Design review of a minibinder against an RsiG-like domain

The starting design is a 63-residue minibinder that lays three strands and a helix against a mostly helical surface of its target, an RsiG-like domain-containing protein from Actinomycetota. All structures and binding effects here come from computation, not experiment.

Target sequence: MIPDLDRVTSPAYLANLLTRPITDIRSMRAEGQSIENGLSYVRRVAQGRIDIVAAELQRRRDGGDPADLSDLVARLPDILADRHRSGGPVRAPHEITVDRVADELLDDLDAILGPGAISDLTHRDEADLAATRDALTDFERRLSATRRSIHDTLDTLQAELTRRYRTGEATVDSLLQ

Starting design: SNQSLEITVEIIGEKEGRYKIEVKLIHRKNGKVEIYEFEIEDLTEAEVKAYIQILREVQLMFQ

Predicted starting complex, target first:
Amino acid sequence: MIPDLDRVTSPAYLANLLTRPITDIRSMRAEGQSIENGLSYVRRVAQGRIDIVAAELQRRRDGGDPADLSDLVARLPDILADRHRSGGPVRAPHEITVDRVADELLDDLDAILGPGAISDLTHRDEADLAATRDALTDFERRLSATRRSIHDTLDTLQAELTRRYRTGEATVDSLLQ
Amino acid sequence: SNQSLEITVEIIGEKEGRYKIEVKLIHRKNGKVEIYEFEIEDLTEAEVKAYIQILREVQLMFQ
């Protein structure tokens, strides 16, 4: 459970937005941006671990030599470049509290398959690998859903900041801070 | 094992908060050297860090 993540994705987070001071809205946007940055990191690491497990499962299906990593290395350009995906408009990260959420998410990811377990991947039985791939995939899908929710929150906050600029309730200087 | 993997990651471009990286893999096995170079573009800073982490984890498979 990650309380900061639950809070910023809650409808209550955006309650009474029209009456909130602009400094609150800026802080909320900065917090949401920082959390989104951490989710993006952990999500991409999860995707990479899924790809590595999938590659080992494919090696076994092809009858490849577990001591020979040539096929894995040869496939990395395609595996890593093929997963590339644009996340939409660029959002500048805020550097303050995001590290705690990312650290907790990374701990959850490592509990499924951590770096030490990856170095010993060829010694895991096939049923365990398939279960691990499924768990990683489920984890990544939950991160993707949470990321979409945070994008919705950030869009709402940005729209309110833009509205205040347009109506004269805020100046360009106050929006840039 | 009688193999090693050397990995180099370089930021070769930045545009509007998005990065382009070049990855070079040097795989040595039984006297043979195979070199792979590829680029990944349109990455946020967080995604660049994630790719570096993924590549470190692959390198751990070589020790």

The binder's strands cover the target from Ala67 to Leu80, with binder Leu5, Leu25, Tyr36, Phe38 and Ile40 on a mostly nonpolar stretch. The binder's helix runs from target Tyr41, past Val45 and Gly48, toward target Leu69 and Ile118. Binder Lys29 and Glu57 form salt bridges with target Asp68 and Arg49, respectively.

Each variant is made from, and compared with, the best design so far, called the reference. Residues belong to the binder unless identified as the target's.

1. Leu5→Val/Arg18→Ser/Asp42→Ser scores far below the reference. In the starting strands, Leu5 rests on target Val73, Arg18 hydrogen-bonds to the backbone of target Gly88 and touches Val90, and Asp42 only grazes the same target loop. The variant has no reliable placement on the target. All the new side chains are shorter, so lost reach is a plausible cause.

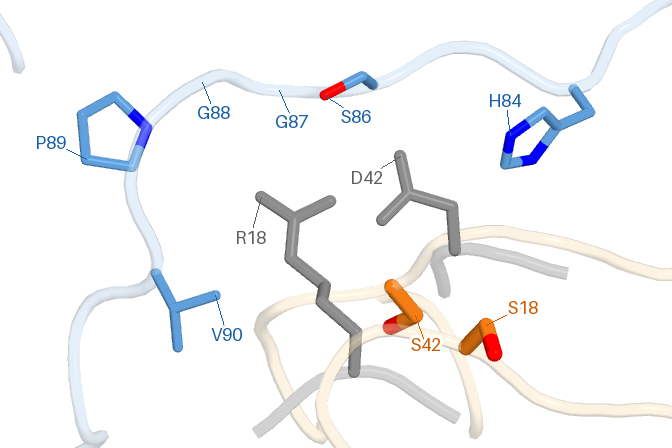
Arg18→Ser and Asp42→Ser, overlaid on the reference pose near target His84, Gly88 and Val90, with old side chains gray, new ones orange and target residues blue. These views use one predicted model apiece and draw its polar contacts as dashes; the text follows the consensus of the predictions, so the two can differ.

2. His27→Asn/Gln53→Phe/Ile54→Tyr ranks much worse. His27, on the second strand, lies against target Ser70 and Val73, while the helix residues Gln53 and Ile54 meet target Val45. Ile54 also faces target Gly48, where the absence of a side chain lets helices approach closely. A tyrosine may hold them apart, though the variant's pose is too uncertain to show it.

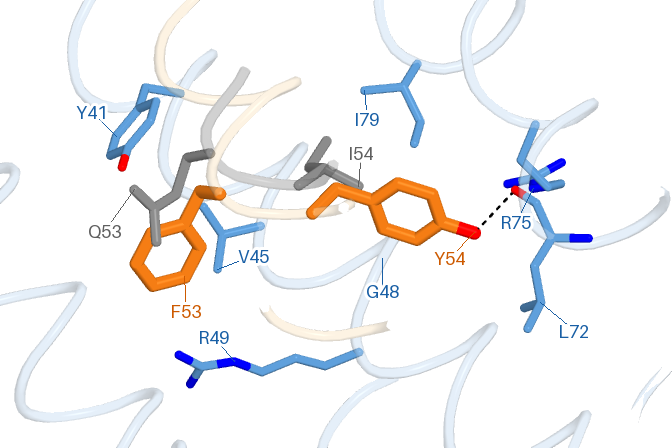
Ile54→Tyr and Gln53→Phe beside target Tyr41, Val45 and Gly48.

3. With Leu5→Trp/Glu39→Tyr/Leu43→Thr, predicted binding is far weaker, and no dependable complex emerges. Glu39 and Leu43 sit on the third strand at the fringe of the interface, leaving Leu5, on target Val73, as the only firm contact altered. Tryptophan may be too bulky there, but the other substitutions could also disturb the binder's own sheet.

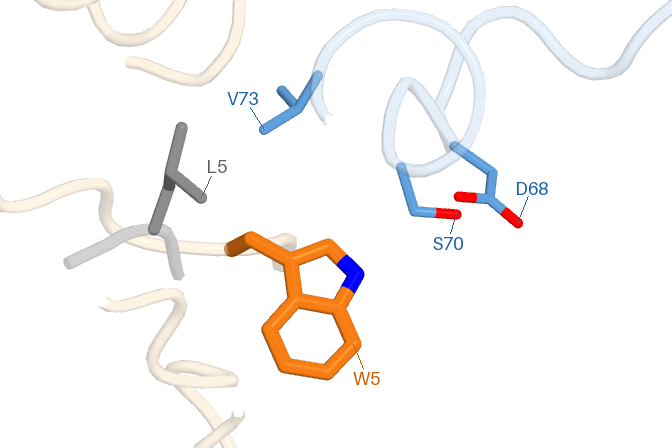
Leu5→Trp with target Asp68, Ser70 and Val73.

4. Arg18→Lys/Ile40→Leu/Glu57→Leu is greatly inferior by the score. Lys18 still touches target Val90 but loses the hydrogen bond to target Gly88. Leu40 keeps target Leu80 and adds Ala81. On the helix, Leu57 retains the contacts with target Pro115 and Ile118, yet can only lean against target Arg49, where glutamate pairs with the charge. Since the packing survives, the lost polar interactions are the likelier cause.

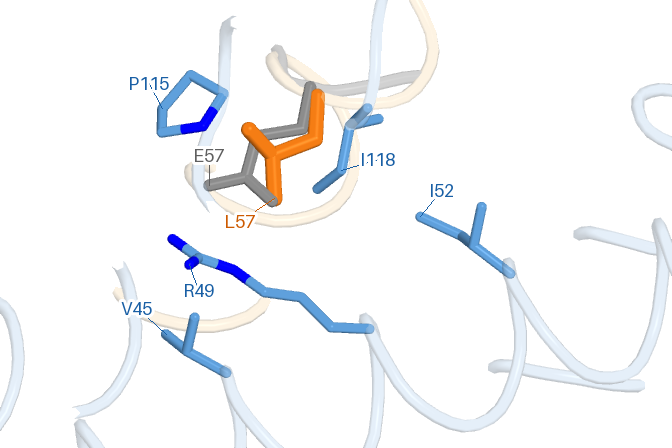
Glu57→Leu among target Arg49, Pro115 and Ile118.

5. His27→Leu/Tyr36→Ile/Ala50→Arg falls far below the reference in score and cannot be placed with confidence. His27 and Tyr36 both contact target Val73 in the reference, and the tyrosine ring also spans target Ala74 and Pro77. Ala50 tucks against target Tyr41 and Arg44, where an arginine would probably bring both crowding and charge repulsion.

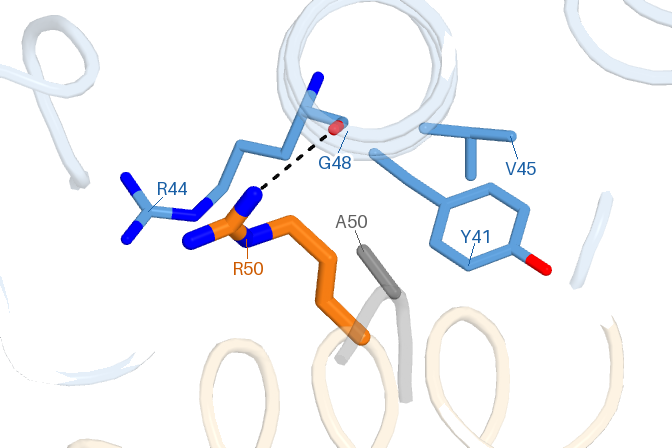
Ala50→Arg next to target Tyr41, Arg44 and Val45.

6. For Glu41→Asp/Glu47→Trp/Ala50→Arg, the ranking is much worse, with no trustworthy pose. Glu41 merely brushes target His84, and Glu47 target Ser40. The recurrence of Arg50 adds to the suspicion that it fits poorly, although replacing Glu47 also removes a negative charge from the part of the helix near target Arg44.

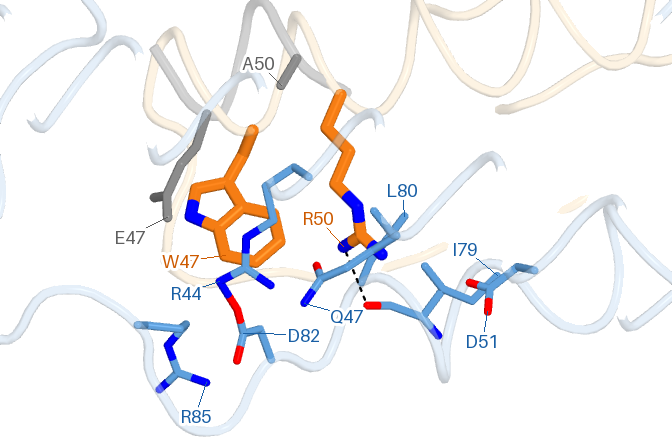
Glu47→Trp and Ala50→Arg with target Arg44, Leu80 and Asp82.

7. Glu10→Arg/Lys49→Leu/Tyr51→His makes predicted binding much weaker. Glu10 has no lasting contact, and Lys49 lies along target Tyr41. Tyr51 is more involved, hydrogen-bonding to target Arg44 and the backbone of target Leu80 while nestling against both. The shorter histidine may not reach that backbone, but the variant's binding mode is unresolved and the cause stays open.

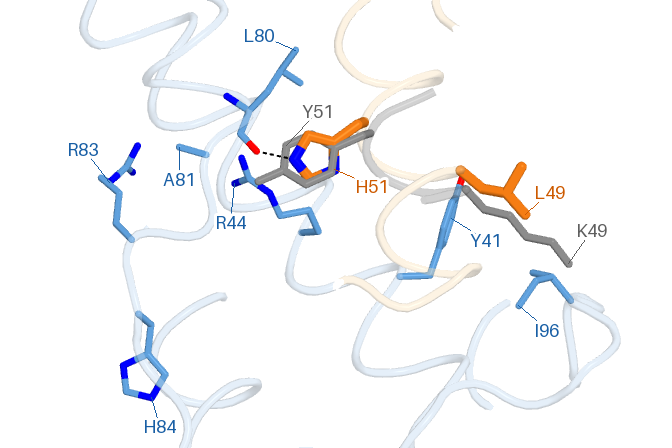
Tyr51→His and Lys49→Leu near target Tyr41, Arg44 and Leu80.

8. Ile40→Met/Ala50→Met/Tyr51→Lys scores far below the reference. The original residues together cover target Tyr41, Arg44 and Leu80, and each gives way to a long, flexible side chain. No credible pose results. Methionine may overfill the space that Ala50 occupies, but the loss cannot be assigned to any one substitution.

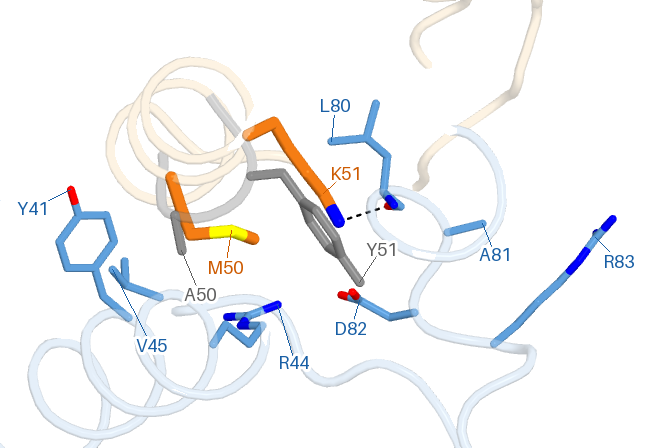
Tyr51→Lys and Ala50→Met with target Tyr41, Arg44 and Leu80.

9. Arg18→Thr/Asp42→Thr/Glu57→Trp proves far inferior by the score, and its position on the target is uncertain. Threonine is probably too short to replace Arg18 at target Gly88, and tryptophan cannot form the salt bridge to target Arg49. Asp42 has little contact to lose. The pattern echoes variant 4, where the same polar interactions go together.

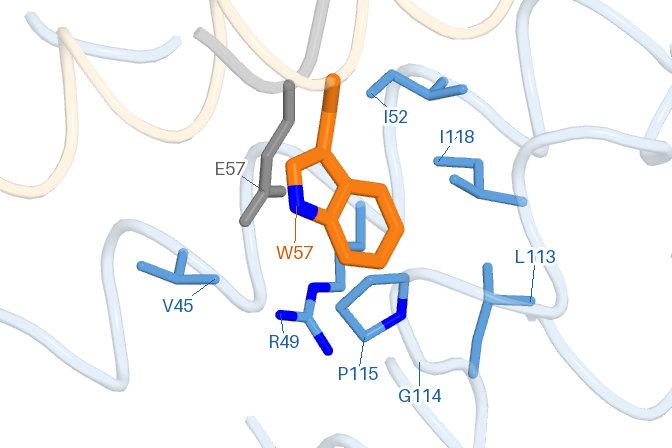
Glu57→Trp beside target Arg49, Pro115 and Ile118.

10. Asp42→His/Glu57→Trp/Val58→Trp ranks far worse. Val58 fits against target Ile52 and Leu76 in the middle of the interface, where a large ring system may find no room. Arg18 is intact this time, but the acid facing target Arg49 is again gone. Without a reliable model of the complex, crowding and charge loss cannot be told apart.

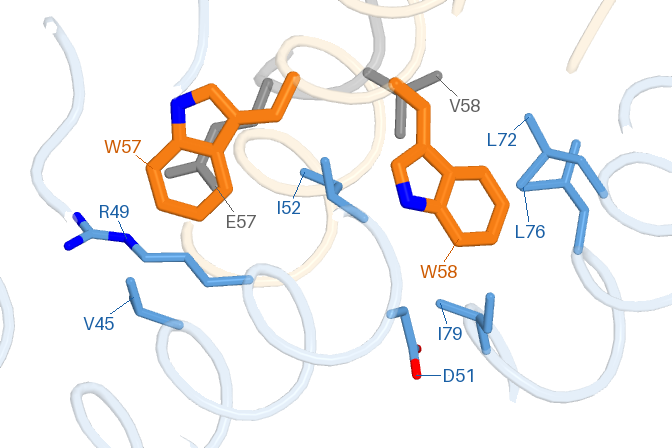
Glu57→Trp and Val58→Trp with target Arg49, Ile52 and Leu76.

11. After Glu16→Gly/Asp42→Glu/Tyr51→Ser, predicted binding is much weaker and the pose is ill-defined. Glu16 is in a loop with no regular target contact, and Asp42 is peripheral. Serine is probably too small to take over from Tyr51 at target Leu80, although glycine could also loosen the binder's loop.

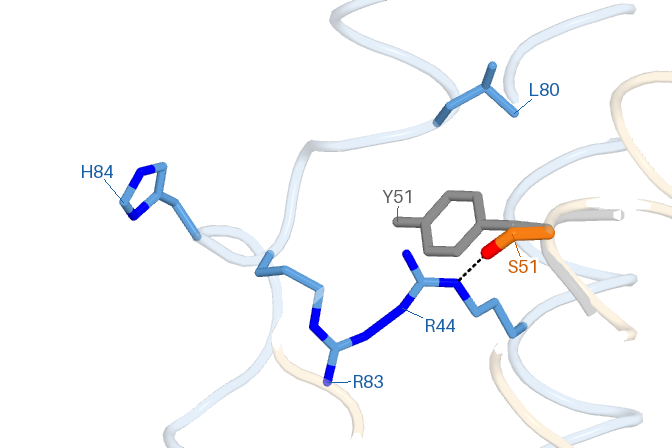
Tyr51→Ser near target Arg44, Leu80 and His84.

12. Ser1→Ala/Lys29→Arg/Thr44→Val scores far below the reference, with no convincing placement. Lys29, on the second strand, pairs with target Asp68, and arginine keeps the charge needed to do so. Ser1 makes no persistent contact, and the loop residue Thr44 only skims target Ser40. The contacts do not explain so large a drop.

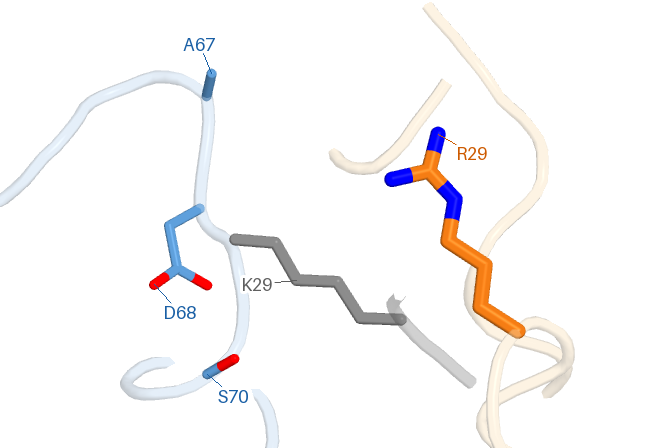
Lys29→Arg, overlaid on the reference pose, with target Ala67, Asp68 and Ser70.

13. Tyr36→Phe/Lys49→Tyr/Ile54→Thr is much inferior by the score. The binder shifts, and every substituted position loses contact: Phe36 no longer holds target Val73, Ala74 or Pro77, Tyr49 hardly reaches target Tyr41, and Thr54 keeps target Gly48 but not Val45. Gln3 also loses its hydrogen bonds to the backbone of target Ala67 and Leu69. New contacts, such as Leu25 with target Val73, apparently do not compensate.

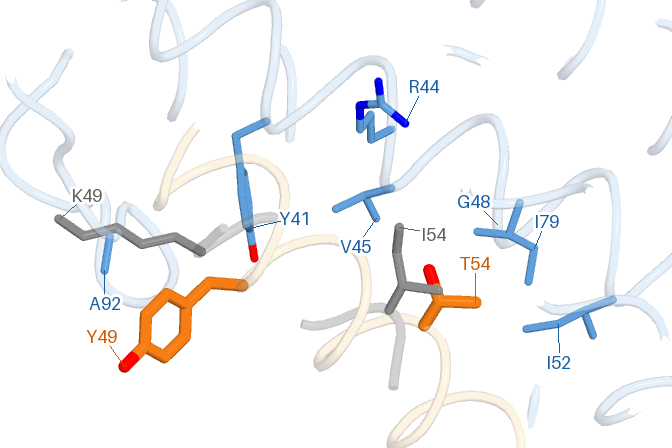
Ile54→Thr and Lys49→Tyr with target Tyr41, Val45 and Gly48.

14. Glu16→Asp/His27→Phe/Tyr51→Lys scores above the reference and replaces it, so all three substitutions carry forward. Phe27 keeps target Ser70 and Val73 and adds Leu69, plausibly suiting this nonpolar patch better than histidine. Lys51 gives up target Arg44 but preserves the packing and backbone hydrogen bond at target Leu80. Asp16 stays off the interface, and Met61 trades target Ile118 for Ser119. No substitution is isolated, but Lys51 is evidently tolerated here, which points to the methionines as the likelier problem in variant 8.

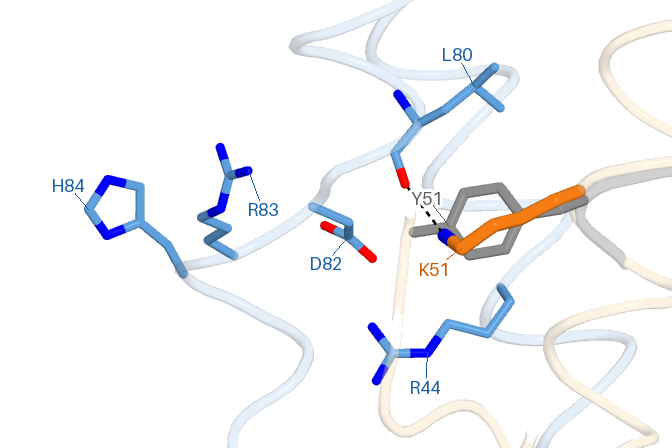
Tyr51→Lys beside target Arg44, Leu80 and Asp82.

15. Leu25→Phe/Phe38→Leu/Ile40→Pro ranks much worse than the new reference. Phe25 extends from target Leu76 to Pro77 and Leu80, but Leu38 and Pro40 both let go of target Leu80. Proline, lacking a backbone NH, may also distort the third strand. Although Glu41 gains a backbone hydrogen bond at target Asp82, Glu47 comes close to that residue's like charge, and Leu5, Phe27 and Lys29 each lose packing. The disturbance seems to spread across the sheet.

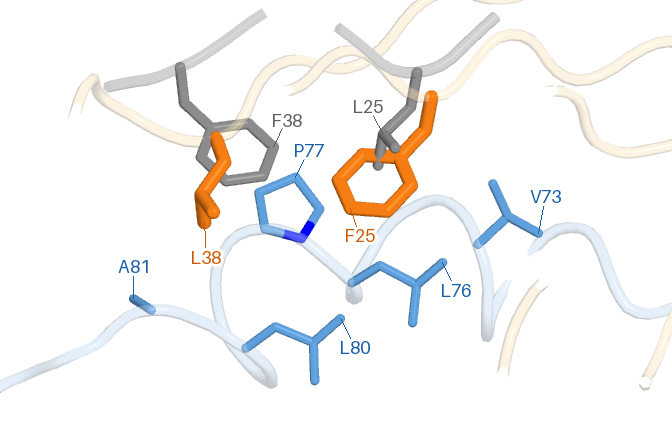
Phe38→Leu and Leu25→Phe with target Leu76, Pro77 and Leu80.

16. With Gln3→Phe/Phe38→Tyr/Ala46→Val, predicted binding is far weaker. On the first strand, Phe3 touches target Asp68 but cannot make glutamine's hydrogen bonds to the backbone of target Ala67 and Leu69. Tyr38 keeps target Pro77 and loses Leu80, while Val46 adds target Ser40 to Tyr41. As in variant 15, Leu5, Phe27 and Lys29 lose packing and Glu47 nears target Asp82. Both variants replace Phe38, suggesting that it helps seat the sheet.

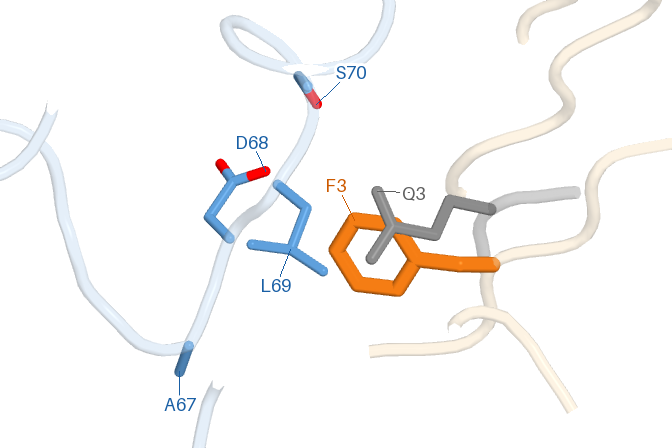
Gln3→Phe beside target Ala67, Asp68 and Leu69.

17. Leu5→Trp/Arg18→Leu/Met61→Thr comes out far inferior by the score and has no well-defined pose. Met61, near the end of the helix, reaches among target Leu69, Leu72 and Ser119, a space that short, polar threonine probably cannot fill. Trp5 repeats a substitution from variant 3 opposite target Val73. Arg18 makes only glancing contact in this reference, so it is a weaker suspect.

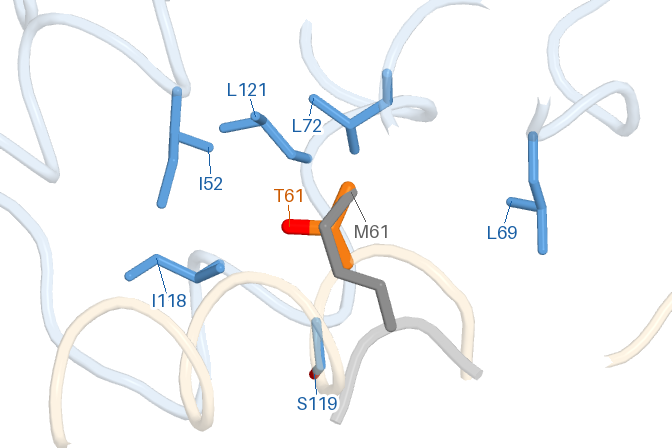
Met61→Thr among target Leu69, Leu72, Ile118 and Ser119.

18. Glu45→His/Ala50→Trp/Lys51→Phe ranks far worse, and the modelled complex is unreliable. Glu45 has no steady partner on the target. Tryptophan is the largest residue yet placed against target Tyr41 and Arg44 at position 50, and probably crowds them. Phenylalanine restores a ring at position 51, but its side chain cannot donate a hydrogen bond to the backbone of target Leu80.

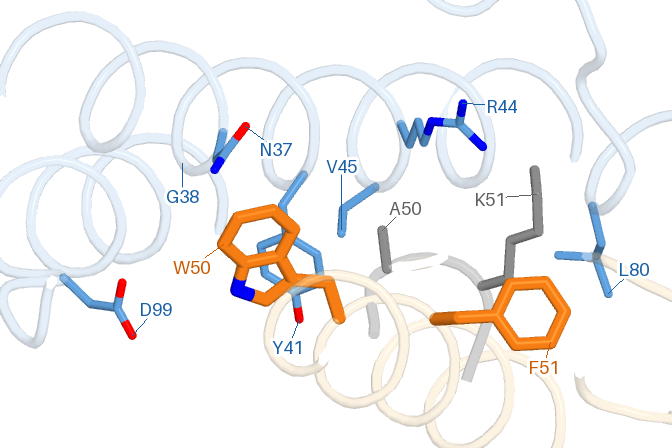
Ala50→Trp and Lys51→Phe with target Tyr41, Arg44 and Leu80.

19. Glu10→Lys/Lys32→Glu/Glu57→Asp gives stronger predicted binding and becomes the reference. Asp57 keeps the salt bridge to target Arg49 and the contact with target Ile118, but leaves Pro115. Nearby, Leu60 gains target Ser119, Met61 exchanges that serine for target Ile118 and Leu121, and Ile54 loses target Val45. The shorter acid may let the helix end settle into the nonpolar pocket. The charge reversals at strand positions 10 and 32 make no steady target contact, though an indirect contribution is possible.

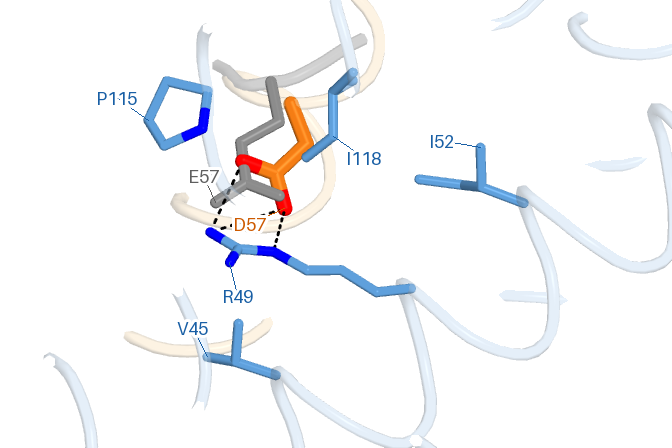
Glu57→Asp with target Arg49, Pro115 and Ile118.

The best design overall is variant 19, which carries Glu10→Lys/Glu16→Asp/His27→Phe/Lys32→Glu/Tyr51→Lys/Glu57→Asp. It ranks far better than the starting design, and its interface is predicted with confidence.

Final design: SNQSLEITVKIIGEKDGRYKIEVKLIFRKNGEVEIYEFEIEDLTEAEVKAKIQILRDVQLMFQ

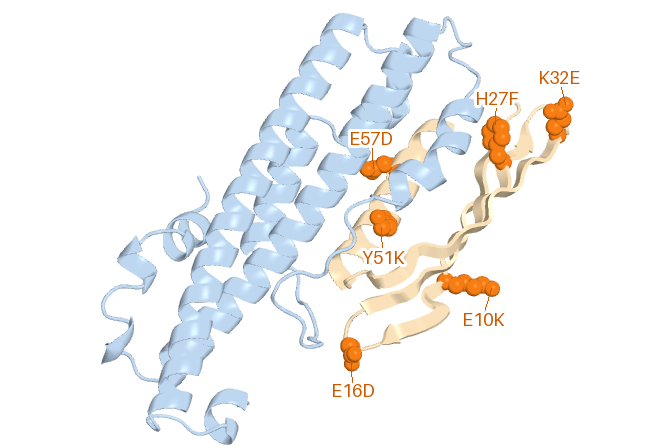
The final complex, with the target pale blue, the binder pale orange and side chains that differ from the start as orange spheres.

The predictions favor a closely fitted nonpolar interface bordered by specific polar contacts, although every preference is inferred from grouped substitutions. On the sheet, Leu5, Leu25, Phe27, Tyr36, Phe38 and Ile40 cover the target from Ser70 to Leu80, with rings favored at 27, 36 and 38. On the helix, Ile54, Leu55 and Val58 supply moderate aliphatic bulk, while Met61 and Phe62 reach the patch around target Leu69. Position 50 appears to need a small residue against target Tyr41 and Arg44.

Among polar groups, the predictions favor an acid at 57 for target Arg49, and a long hydrogen-bond donor at 51, lysine or tyrosine, for the backbone of target Leu80. The final model also has Gln3 on the backbone of target Ala67 and Leu69, Lys29 paired with target Asp68, and Glu47 with target Arg44. The changes to avoid, judging by the low-ranking variants, are added bulk at 5, 50, 54 or 58, short side chains at 51 or 61, a neutral residue at 57, proline at 40, and anything that draws the third strand off target Leu80.